# Side-chain swaps in a minibinder against an ABC transporter domain-containing protein

The target is an ABC transporter domain-containing protein from Rhabditomorpha.

Target sequence: MSRKEAKDSVTVEEQEPLLASKRTDLSGRACLIWKNIWVRTKSGRDLLKGISGVAVPGEVVALMGASGAGKTTLLNTLLQRNLKGLTVEGEILVNGQSVGKSVTSVSAYVQQEDIFVGTLTVREHLMIQARLRLPSSFSAKQRVARVEEVMRDMMLDGSQNSRIGVPGIIKGISGGEMKRLAFVTEILSNPPILFCDEPTQVVHEIIC

Starting binder: GKEAREKVLKFIEENSELFPPLLGPKEKQLPDFPARLKVILIDEDSNVLNVLVTLEELEKIKEEYRKRQ

Structure prediction before any mutation:
Amino acid sequence: MSRKEAKDSVTVEEQEPLLASKRTDLSGRACLIWKNIWVRTKSGRDLLKGISGVAVPGEVVALMGASGAGKTTLLNTLLQRNLKGLTVEGEILVNGQSVGKSVTSVSAYVQQEDIFVGTLTVREHLMIQARLRLPSSFSAKQRVARVEEVMRDMMLDGSQNSRIGVPGIIKGISGGEMKRLAFVTEILSNPPILFCDEPTQVVHEIIC
Amino acid sequence: GKEAREKVLKFIEENSELFPPLLGPKEKQLPDFPARLKVILIDEDSNVLNVLVTLEELEKIKEEYRKRQ
């Protein structure tokens, strides 16, 4: 008896694409592929000219280039947002399956500008977000544990009792802390794909 | 080639705060945090150059960021 035949045959079914069997349950295992992405304006000007790439689990992909090189256009295409008036061609695949607009169900987006309730502390904000974003199967103790984990991961635990603030109006955490808070807010639920938009427009990031 | 790589590494080192996913604690590198960084350089004609940052380079950048905090 070979030890691999019985077990391997059973596990082959478990190797089916997660997207095909559990589209909303892809956390931690997404491979994002884009193939031959062309984006054109109504006037026919090419904004992207057949760009392809991949982001695999455990990898951060940073999109860099001069202003106007199409970084934001590519990010928007992958997020399936802000495409009104544009002609888009090519494929976007998650774990080998074309996703189209359903990419929004397996991704999160850290925006360039963050809006918080500035009178909340960092911890209060995250506890509220944990109640809104974490699955209903999480206990109160598990939500607290997750919030504390993400704060430690991004060095926000020292500021957890500080008010977030409103720049120029209410004294609060630093700009760097605010950026890290925005990031932590989006990773609370451990999304399979995370897109980050940076305020300098120099770098956009894709995290799988 | 190597000149582009050197410019990318220098940029990342000087602007580490723009790369929050890379700044997590060292002990959380696997499997929950990215272990690798790939930079895709895109020009105005959609030419693409991939620059792979080694694990050692990434750890050096993370340590420099922590020192500045």
């Amino acid at each position: 008896m070979s030890r691999k035949e019985a077990k391997d045959s059973v596990t082959v079914e478990e190797q089916e694409p997660l997207l095909a069997s559990k589209r909303t349950d892809l956390s931690g295992r997404a491979c994002l592929i884009w193939k031959n992405i062309w984006v054109r304006t109504k006037s026919g000007r090419d904004l992207l000219k057949g760009i392809s790439g991949v982001a695999v689990p455990g990898e951060v992909v940073a999109l860099m280039g001069a202003s106007g090189a199409g970084k934001t256009t590519l990010l928007n295409t992958l997020l399936q947002r802000n495409l009104k008036g544009l002609t888009v061609e090519g494929e976007i695949l998650v774990n080998g399956q074309s996703v189209g607009k359903s990419v929004t169900s397996v991704s999160a987006y850290v925006q360039q500008e963050d809006i918080f309730v500035g009178t909340l502390t960092v911890r209060e904000h995250l506890m509220i977000q944990a109640r809104l974003r974490l699955p209903s199967s999480f206990s109160a103790k598990q939500r607290v544990a997750r919030v504390e984990e993400v704060m430690r991961d991004m060095m926000l635990d020292g500021s957890q009792n500080s008010r977030i603030g409103v720049p120029g109006i209410i004294k609060g955490i630093s700009g760097g802390e605010m950026k890290r808070l925005a990031f932590v807010t989006e990773i609370l639920s451990n999304p399979p794909i995370l897109f980050c938009d940076e305020p300098t427009q120099v770098v956009h990031e894709i995290i799988c | 080639g190597k000149e582009a790589r050197e410019k990318v590494l220098k940029f990342i080192e000087e602007n580490s705060e723009l790369f929050p996913p890379l700044l997590g604690p060292k002990e959380k590198q696997l499997p929950d945090f990215p272990a690798r960084l790939k930079v895709i350089l895109i020009d105005e004609d959609s030419n693409v150059l991939n620059v792979l940052v080694t694990l050692e380079e990434l750890e050096k950048i993370k340590e420099e960021y922590r020192k500045r905090q």

All structures here, and the effects of every swap, come from computer prediction and have not been measured.

## Trial 1: V39F and D43H

What happens when two residues of the binder's first strand become aromatic? V39 packs against target M64, while D43 grazes target A69.

The pair is expected to reduce affinity sharply, so the starting binder remains the template, the best design so far. The variant cannot be placed reliably on the target. Phenylalanine may be too bulky beside M64, but either swap could be responsible.

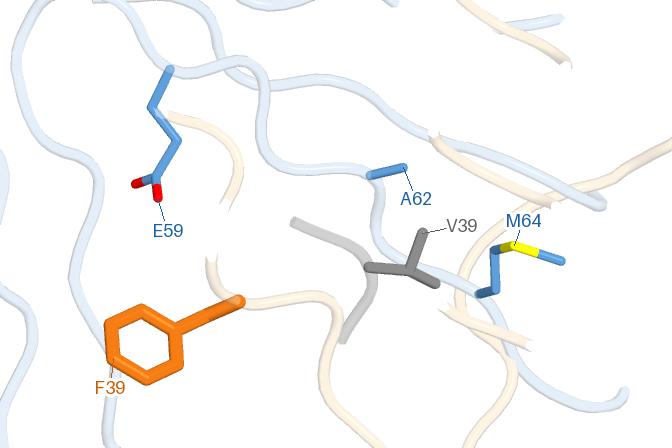
V39F is overlaid on the earlier pose near target E59, A62 and M64, with the old side chain gray, the new one orange and target residues blue. These views use one predicted model apiece and draw its polar contacts as dashes; the text counts only contacts that most of the models share.

## Trial 2: F11V, A35Y and S46K

How do these three swaps fare together? F11, in the first helix, rests on target M64, V202 and V203. Loop residue A35 makes a backbone hydrogen bond with target G58. S46, in the second strand, touches target K49 and I51 and hydrogen-bonds to K49's backbone.

They are expected to reduce affinity and are dropped. No dependable pose emerges. Valine may leave hydrophobic space unfilled, or the new lysine may repel target K49.

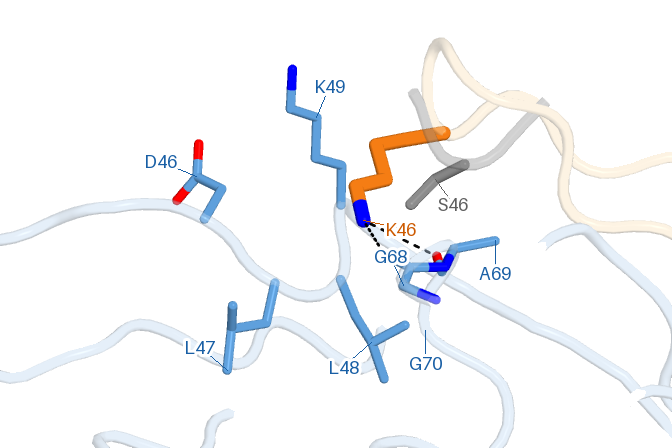
S46K is shown with target L47, L48 and K49.

## Trial 3: K26F and L41Y

What do two new rings do to the interface? K26, in the first helix, has no lasting target contact, and L41, in the first strand, lies against target M64.

The swaps are expected to enhance affinity greatly, and both enter the template. F26 packs on target M154, R180 and F183, while Y41 covers target M64 and G65. The binder shifts, and its Q29 hydrogen-bonds to target R146 and D153. Burying more nonpolar surface probably helps, though neither swap can be credited separately.

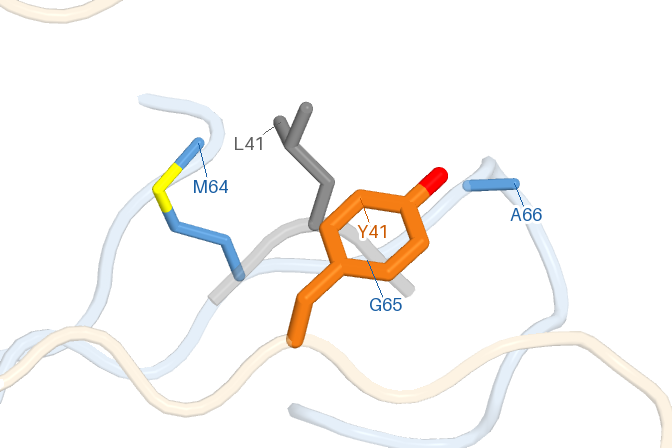
L41Y is shown with target M64, G65 and A66.

## Trial 4: F33I

Does it matter if a loop phenylalanine becomes isoleucine? F33 makes no consistent contact with the target.

This swap is expected to enhance affinity and is carried forward. I33 only brushes target P57, too little to explain the gain. The effect may be indirect: the pose moves, bringing binder V8 onto target M64, F11 onto target A62 and P21 onto target M154.

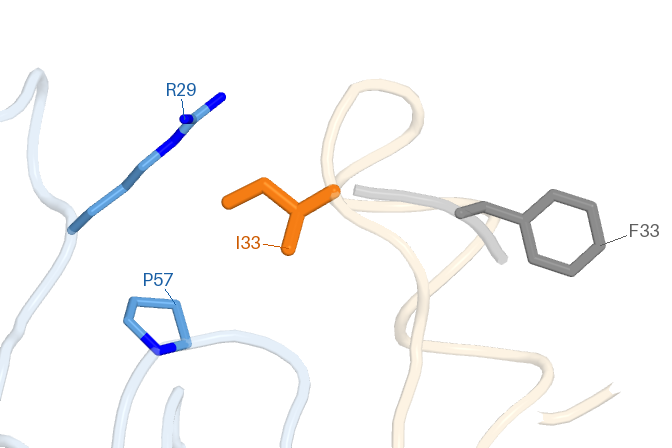
F33I is shown near target R29 and P57, with the old binder overlaid on the new pose.

## Trial 5: E27K, L30Y and R66K

What follows from two helix swaps and one in a loop? E27 and R66, in the first and second helices, stay clear of the target, while loop residue L30 packs on target P57.

Expected affinity is essentially unchanged, and the template stays. Neither lysine engages the target. Y30 adds a contact with target R29, but the pose shifts and binder K28 loses its salt bridge to target D153, perhaps offsetting that addition.

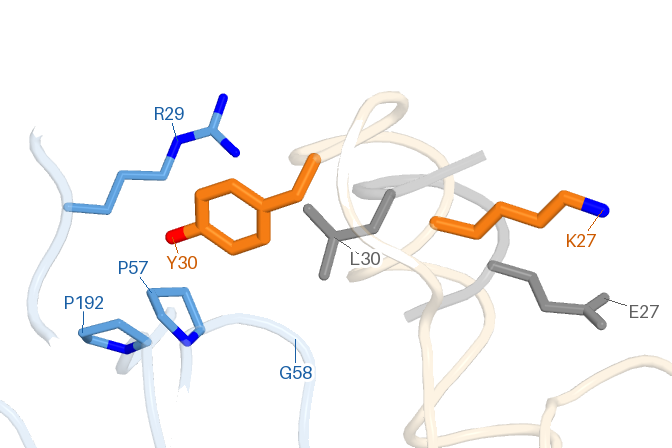
L30Y and E27K are shown with target R29, P57, G58 and P192.

## Trial 6: P21L

How does leucine compare with proline in the first helix? P21 sits against target M154.

No real change in affinity is expected, so the swap is set aside. L21 keeps M154 and reaches target I206, while binder F26 loses touch with target E59. Leucine usually suits helices better than proline does, but that brings no evident benefit here.

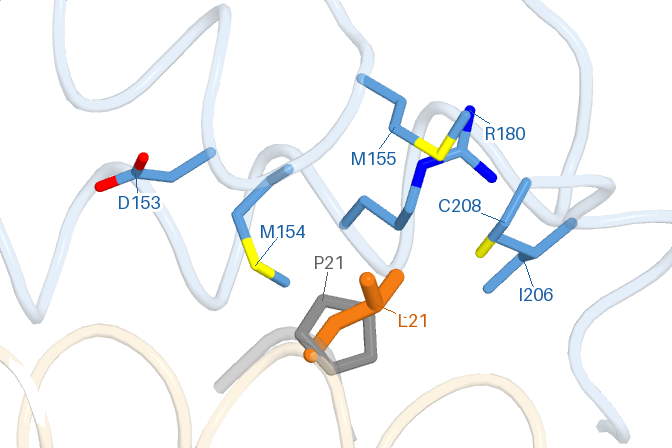
P21L is shown with target M154, M155 and I206.

## Trial 7: D43Y

What if tyrosine replaces the aspartate in the first strand? D43 now just skims target A66.

Affinity is expected to stay level, and the template keeps D43. Y43 only grazes target A69, suggesting a peripheral position. Its tolerance of a ring points toward V39F as the problem in trial 1, although histidine and the earlier pose could behave differently.

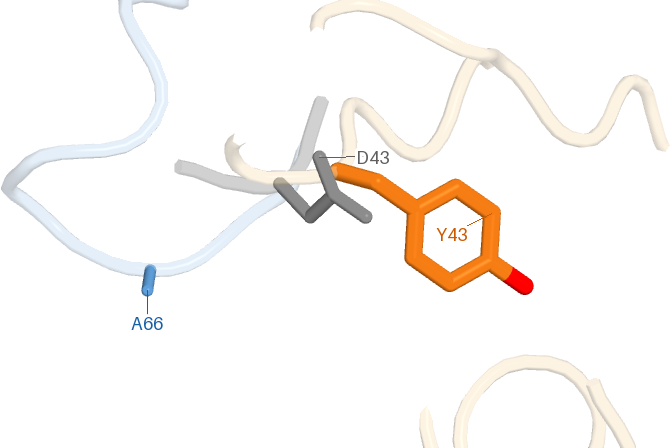
D43Y is shown beside target A66.

## Trial 8: F26Y, D32L and V48F

What comes of swaps in a helix, a loop and a strand at once? F26 now packs on target G58, E59 and V60. D32 has no stable partner, and V48 leans on target I51.

A large reduction in affinity is expected, and all three are discarded. The model finds no trustworthy pose. Burying tyrosine's hydroxyl or crowding I51 with a ring could be costly, but the causes cannot be separated.

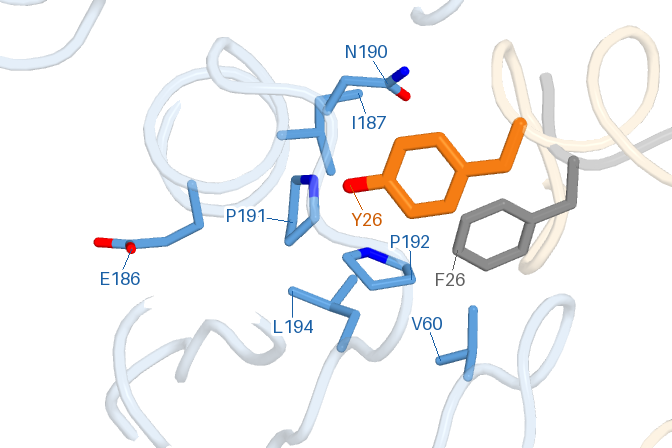
F26Y is overlaid on the earlier pose near target V60, I187, P192 and L194.

## Trial 9: L30I

Does side-chain branching matter in this loop? L30 rests on target P57.

The swap is expected to leave affinity about where it was and is not kept. I30 still touches P57, though binder K28's salt bridge to target D153 disappears. With leucine, isoleucine and tyrosine all reaching P57, the position seems undemanding about shape.

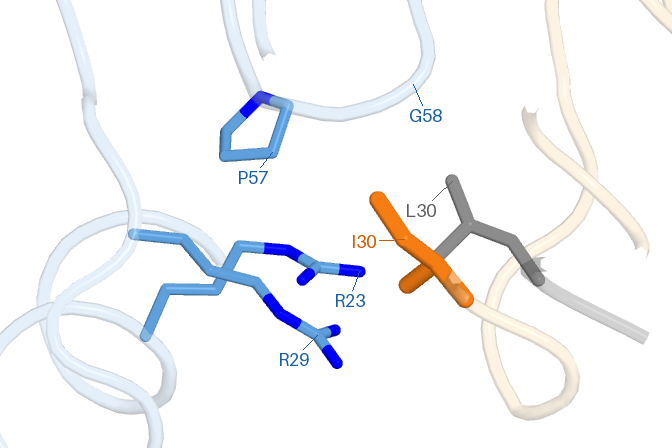
L30I is shown with target R29, P57 and G58.

## Trial 10: P21L, P25V and S46T

What happens when two helix prolines are replaced along with a strand serine? P21 touches target M154 and P25 touches target D153. S46 contacts target K49 and I51, hydrogen-bonding to K49's backbone.

Together they are expected to enhance affinity, and all three join the template. L21 packs on target M154 and M155, and V25 on target D153, M154 and I187. T46 keeps the hydrogen bond and touches target L48 and K49. In the shifted pose, binder N15 hydrogen-bonds to target K179, and binder Q29 to the backbone of target P191.

A more regular helix with broader hydrophobic packing may explain the gain, and threonine suits strands. Since P21L alone was neutral, at least one of the other swaps appears necessary.

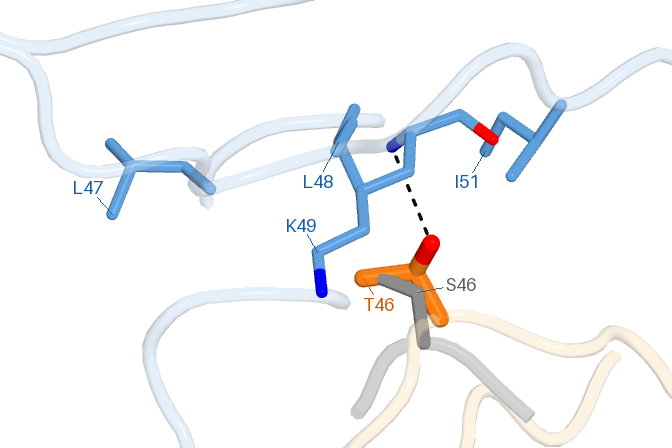
S46T is shown with target L47, L48, K49 and I51.

## Trial 11: K38R

How does arginine compare with lysine in the first strand? K38 forms a salt bridge with target E59, hydrogen-bonds to the backbone of target V54, and pairs its own backbone with target V60 and A62.

Expected affinity barely moves, so K38 stays. R38 preserves those interactions and adds a salt bridge to target E13, while binder N50 and L52 pair with target E13 and T11. This stretch near the target's start may be too mobile to contribute much.

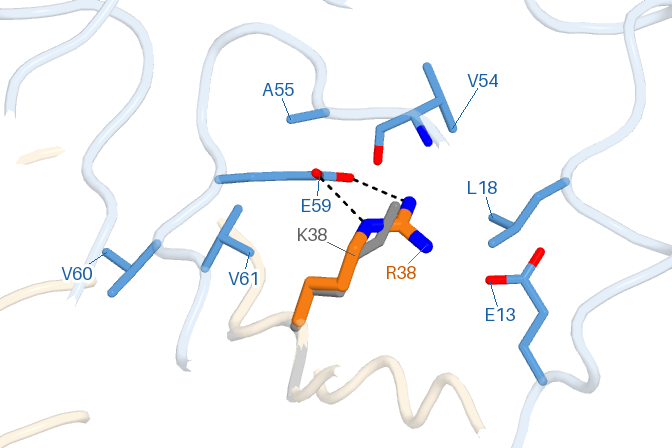
K38R is shown with target E13, V54, E59 and V61.

## Trial 12: L9Y

What does a ring do early in the first helix? L9 packs against target R3.

The swap is expected to make little difference to affinity and is left out. Y9 has no persistent target contact, which suggests that touching R3 matters little. Binder Q29 trades its hydrogen bond with target P191 for one with target N190.

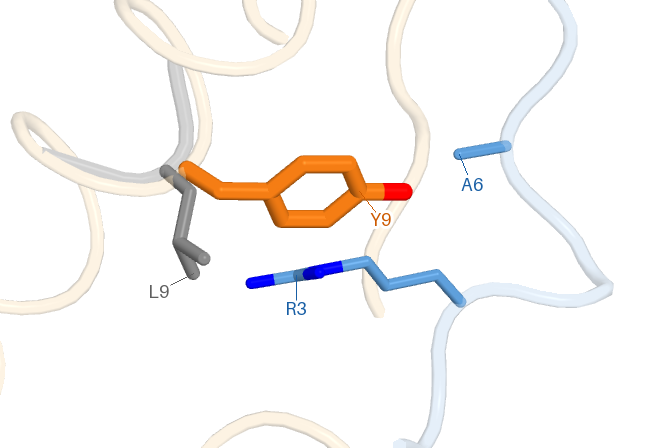
L9Y is shown with target R3 and A6.

## Trial 13: L18I and E57T

What is the effect of a branched swap in each helix? L18 lies on target K179 and F183, whereas E57 has no regular target contact.

Affinity is expected to remain similar, and the template is unchanged. I18 packs on target M154, R180 and F183, and T57 brushes target S9 to T11. Binder N15 and Q29 lose their hydrogen bonds to target K179 and P191. Either aliphatic residue seems able to cover F183.

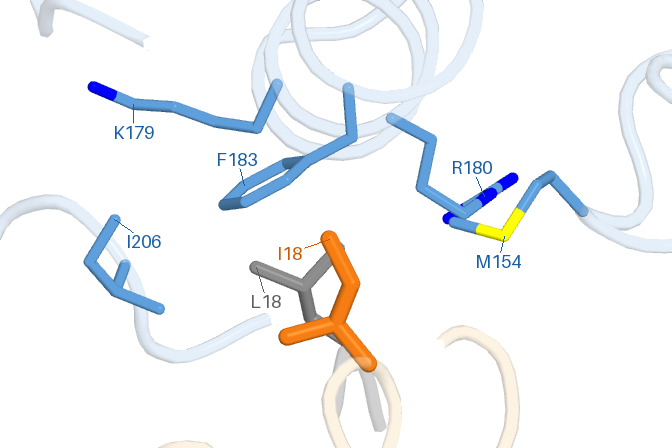
L18I is shown with target M154, K179, R180 and F183.

## Trial 14: R36N and I40H

How does the first strand respond to two neutral polar residues? R36 pairs its backbone with target G58 and V60 and forms a salt bridge with target E59. I40 packs on target W34, V61 and L63, pairing with target A62 and M64.

These swaps are expected neither to enhance nor to reduce affinity appreciably, and are not adopted. N36 loses the salt bridge, and H40 keeps W34 and L63 but loses V61. The backbone hydrogen bonds at both positions survive, which probably explains the tolerance.

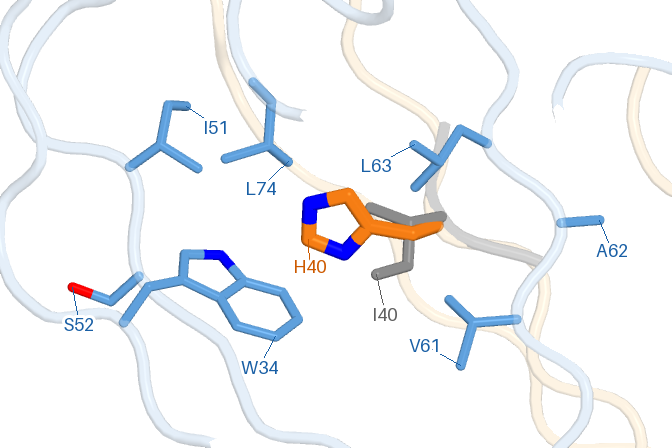
I40H is shown with target W34, V61 and L63.

## Trial 15: Q29Y

What if tyrosine replaces glutamine at the end of the first helix? Q29 packs on target N190 and hydrogen-bonds to the backbone of target P191.

This single swap is expected to reduce affinity severely, so Q29 is retained. Y29 hydrogen-bonds to target R146, E149 and D153, but the binder shifts: F11 leaves target E198, and N15 and L18 leave target K179. The larger ring may displace the helix, costing more than its new bonds supply.

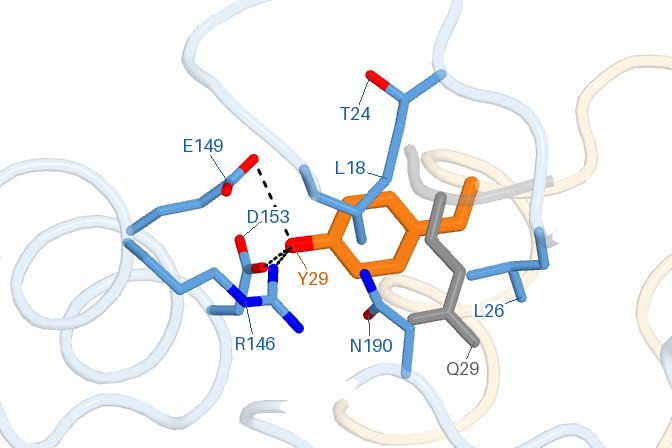
Q29Y is shown with target R146, E149, D153 and N190.

## Trial 16: K2Q, L22F and N50R

How does a swap within the helix's packing face fare alongside two peripheral ones? L22 nestles among target V60, M154, F183 and I187. K2, in the same helix, has no steady partner, and N50, in the second strand, grazes target T11.

The combination is expected to reduce affinity steeply and is rejected. Neither Q2 nor R50 engages the target. F22 loses I187, the pose shifts, and binder F11, N15 and V25 each lose a contact. An oversized ring at 22 is the likeliest cause, though it was not tested alone.

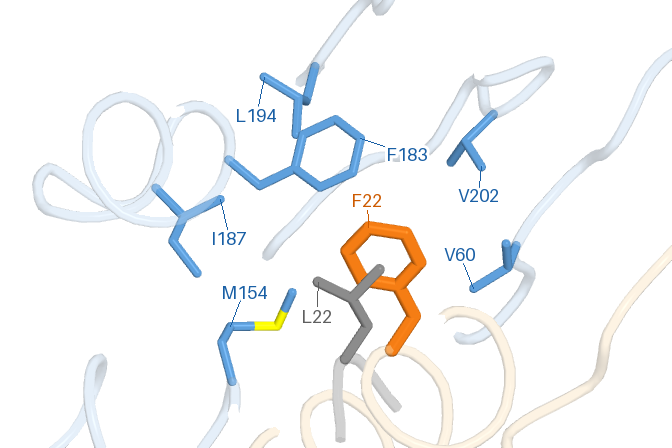
L22F is shown with target V60, M154, F183 and I187.

## What the predictions favor

The best design comes from trial 10 and carries P21L, P25V, K26F, F33I, L41Y and S46T. Its modelled interface is confident, and it is expected to bind far more strongly than the starting binder.

Final binder: GKEAREKVLKFIEENSELFPLLLGVFEKQLPDIPARLKVIYIDEDTNVLNVLVTLEELEKIKEEYRKRQ

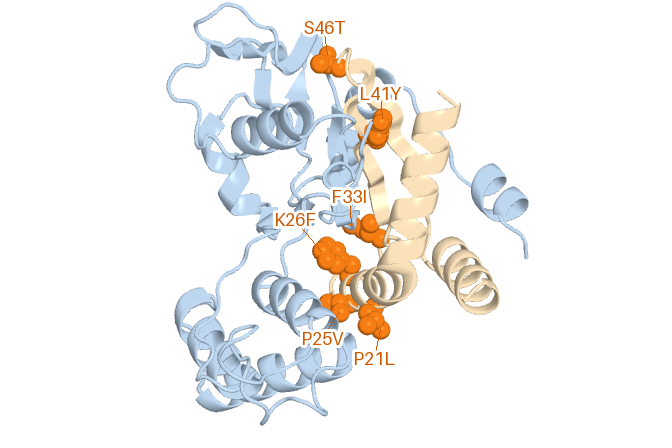
The final complex shows the target in pale blue, the binder in pale orange and the changed side chains as orange spheres.

The predictions favor a binder strand, residues 36 to 42, that pairs its backbone with target G58 to A66. Along it, they support lysine or arginine at 38 beside target E59, and compact V39 and aromatic Y41 over target M64. In the next strand, small T46 and V48 suit target K49 and I51.

They also favor a hydrophobic helix face. Binder L18, L21, L22 and V25 cover the patch formed by target M154, F183 and I187, while F11 rests on target A62 and M64, and F26 on target V60 and L194. Glutamine suits position 29, and isoleucine is preferred to phenylalanine at 33. Positions 9, 30 and 43 are more forgiving.

The clearest thing to avoid is tyrosine at 29. New rings at 22, 39 or 48, a hydroxyl on F26, a smaller residue at 11 and lysine at 46 are also suspect, though each appeared only alongside other swaps. Extra polar contacts alone did not improve predicted affinity, so preserving the fit of helix and strand comes first.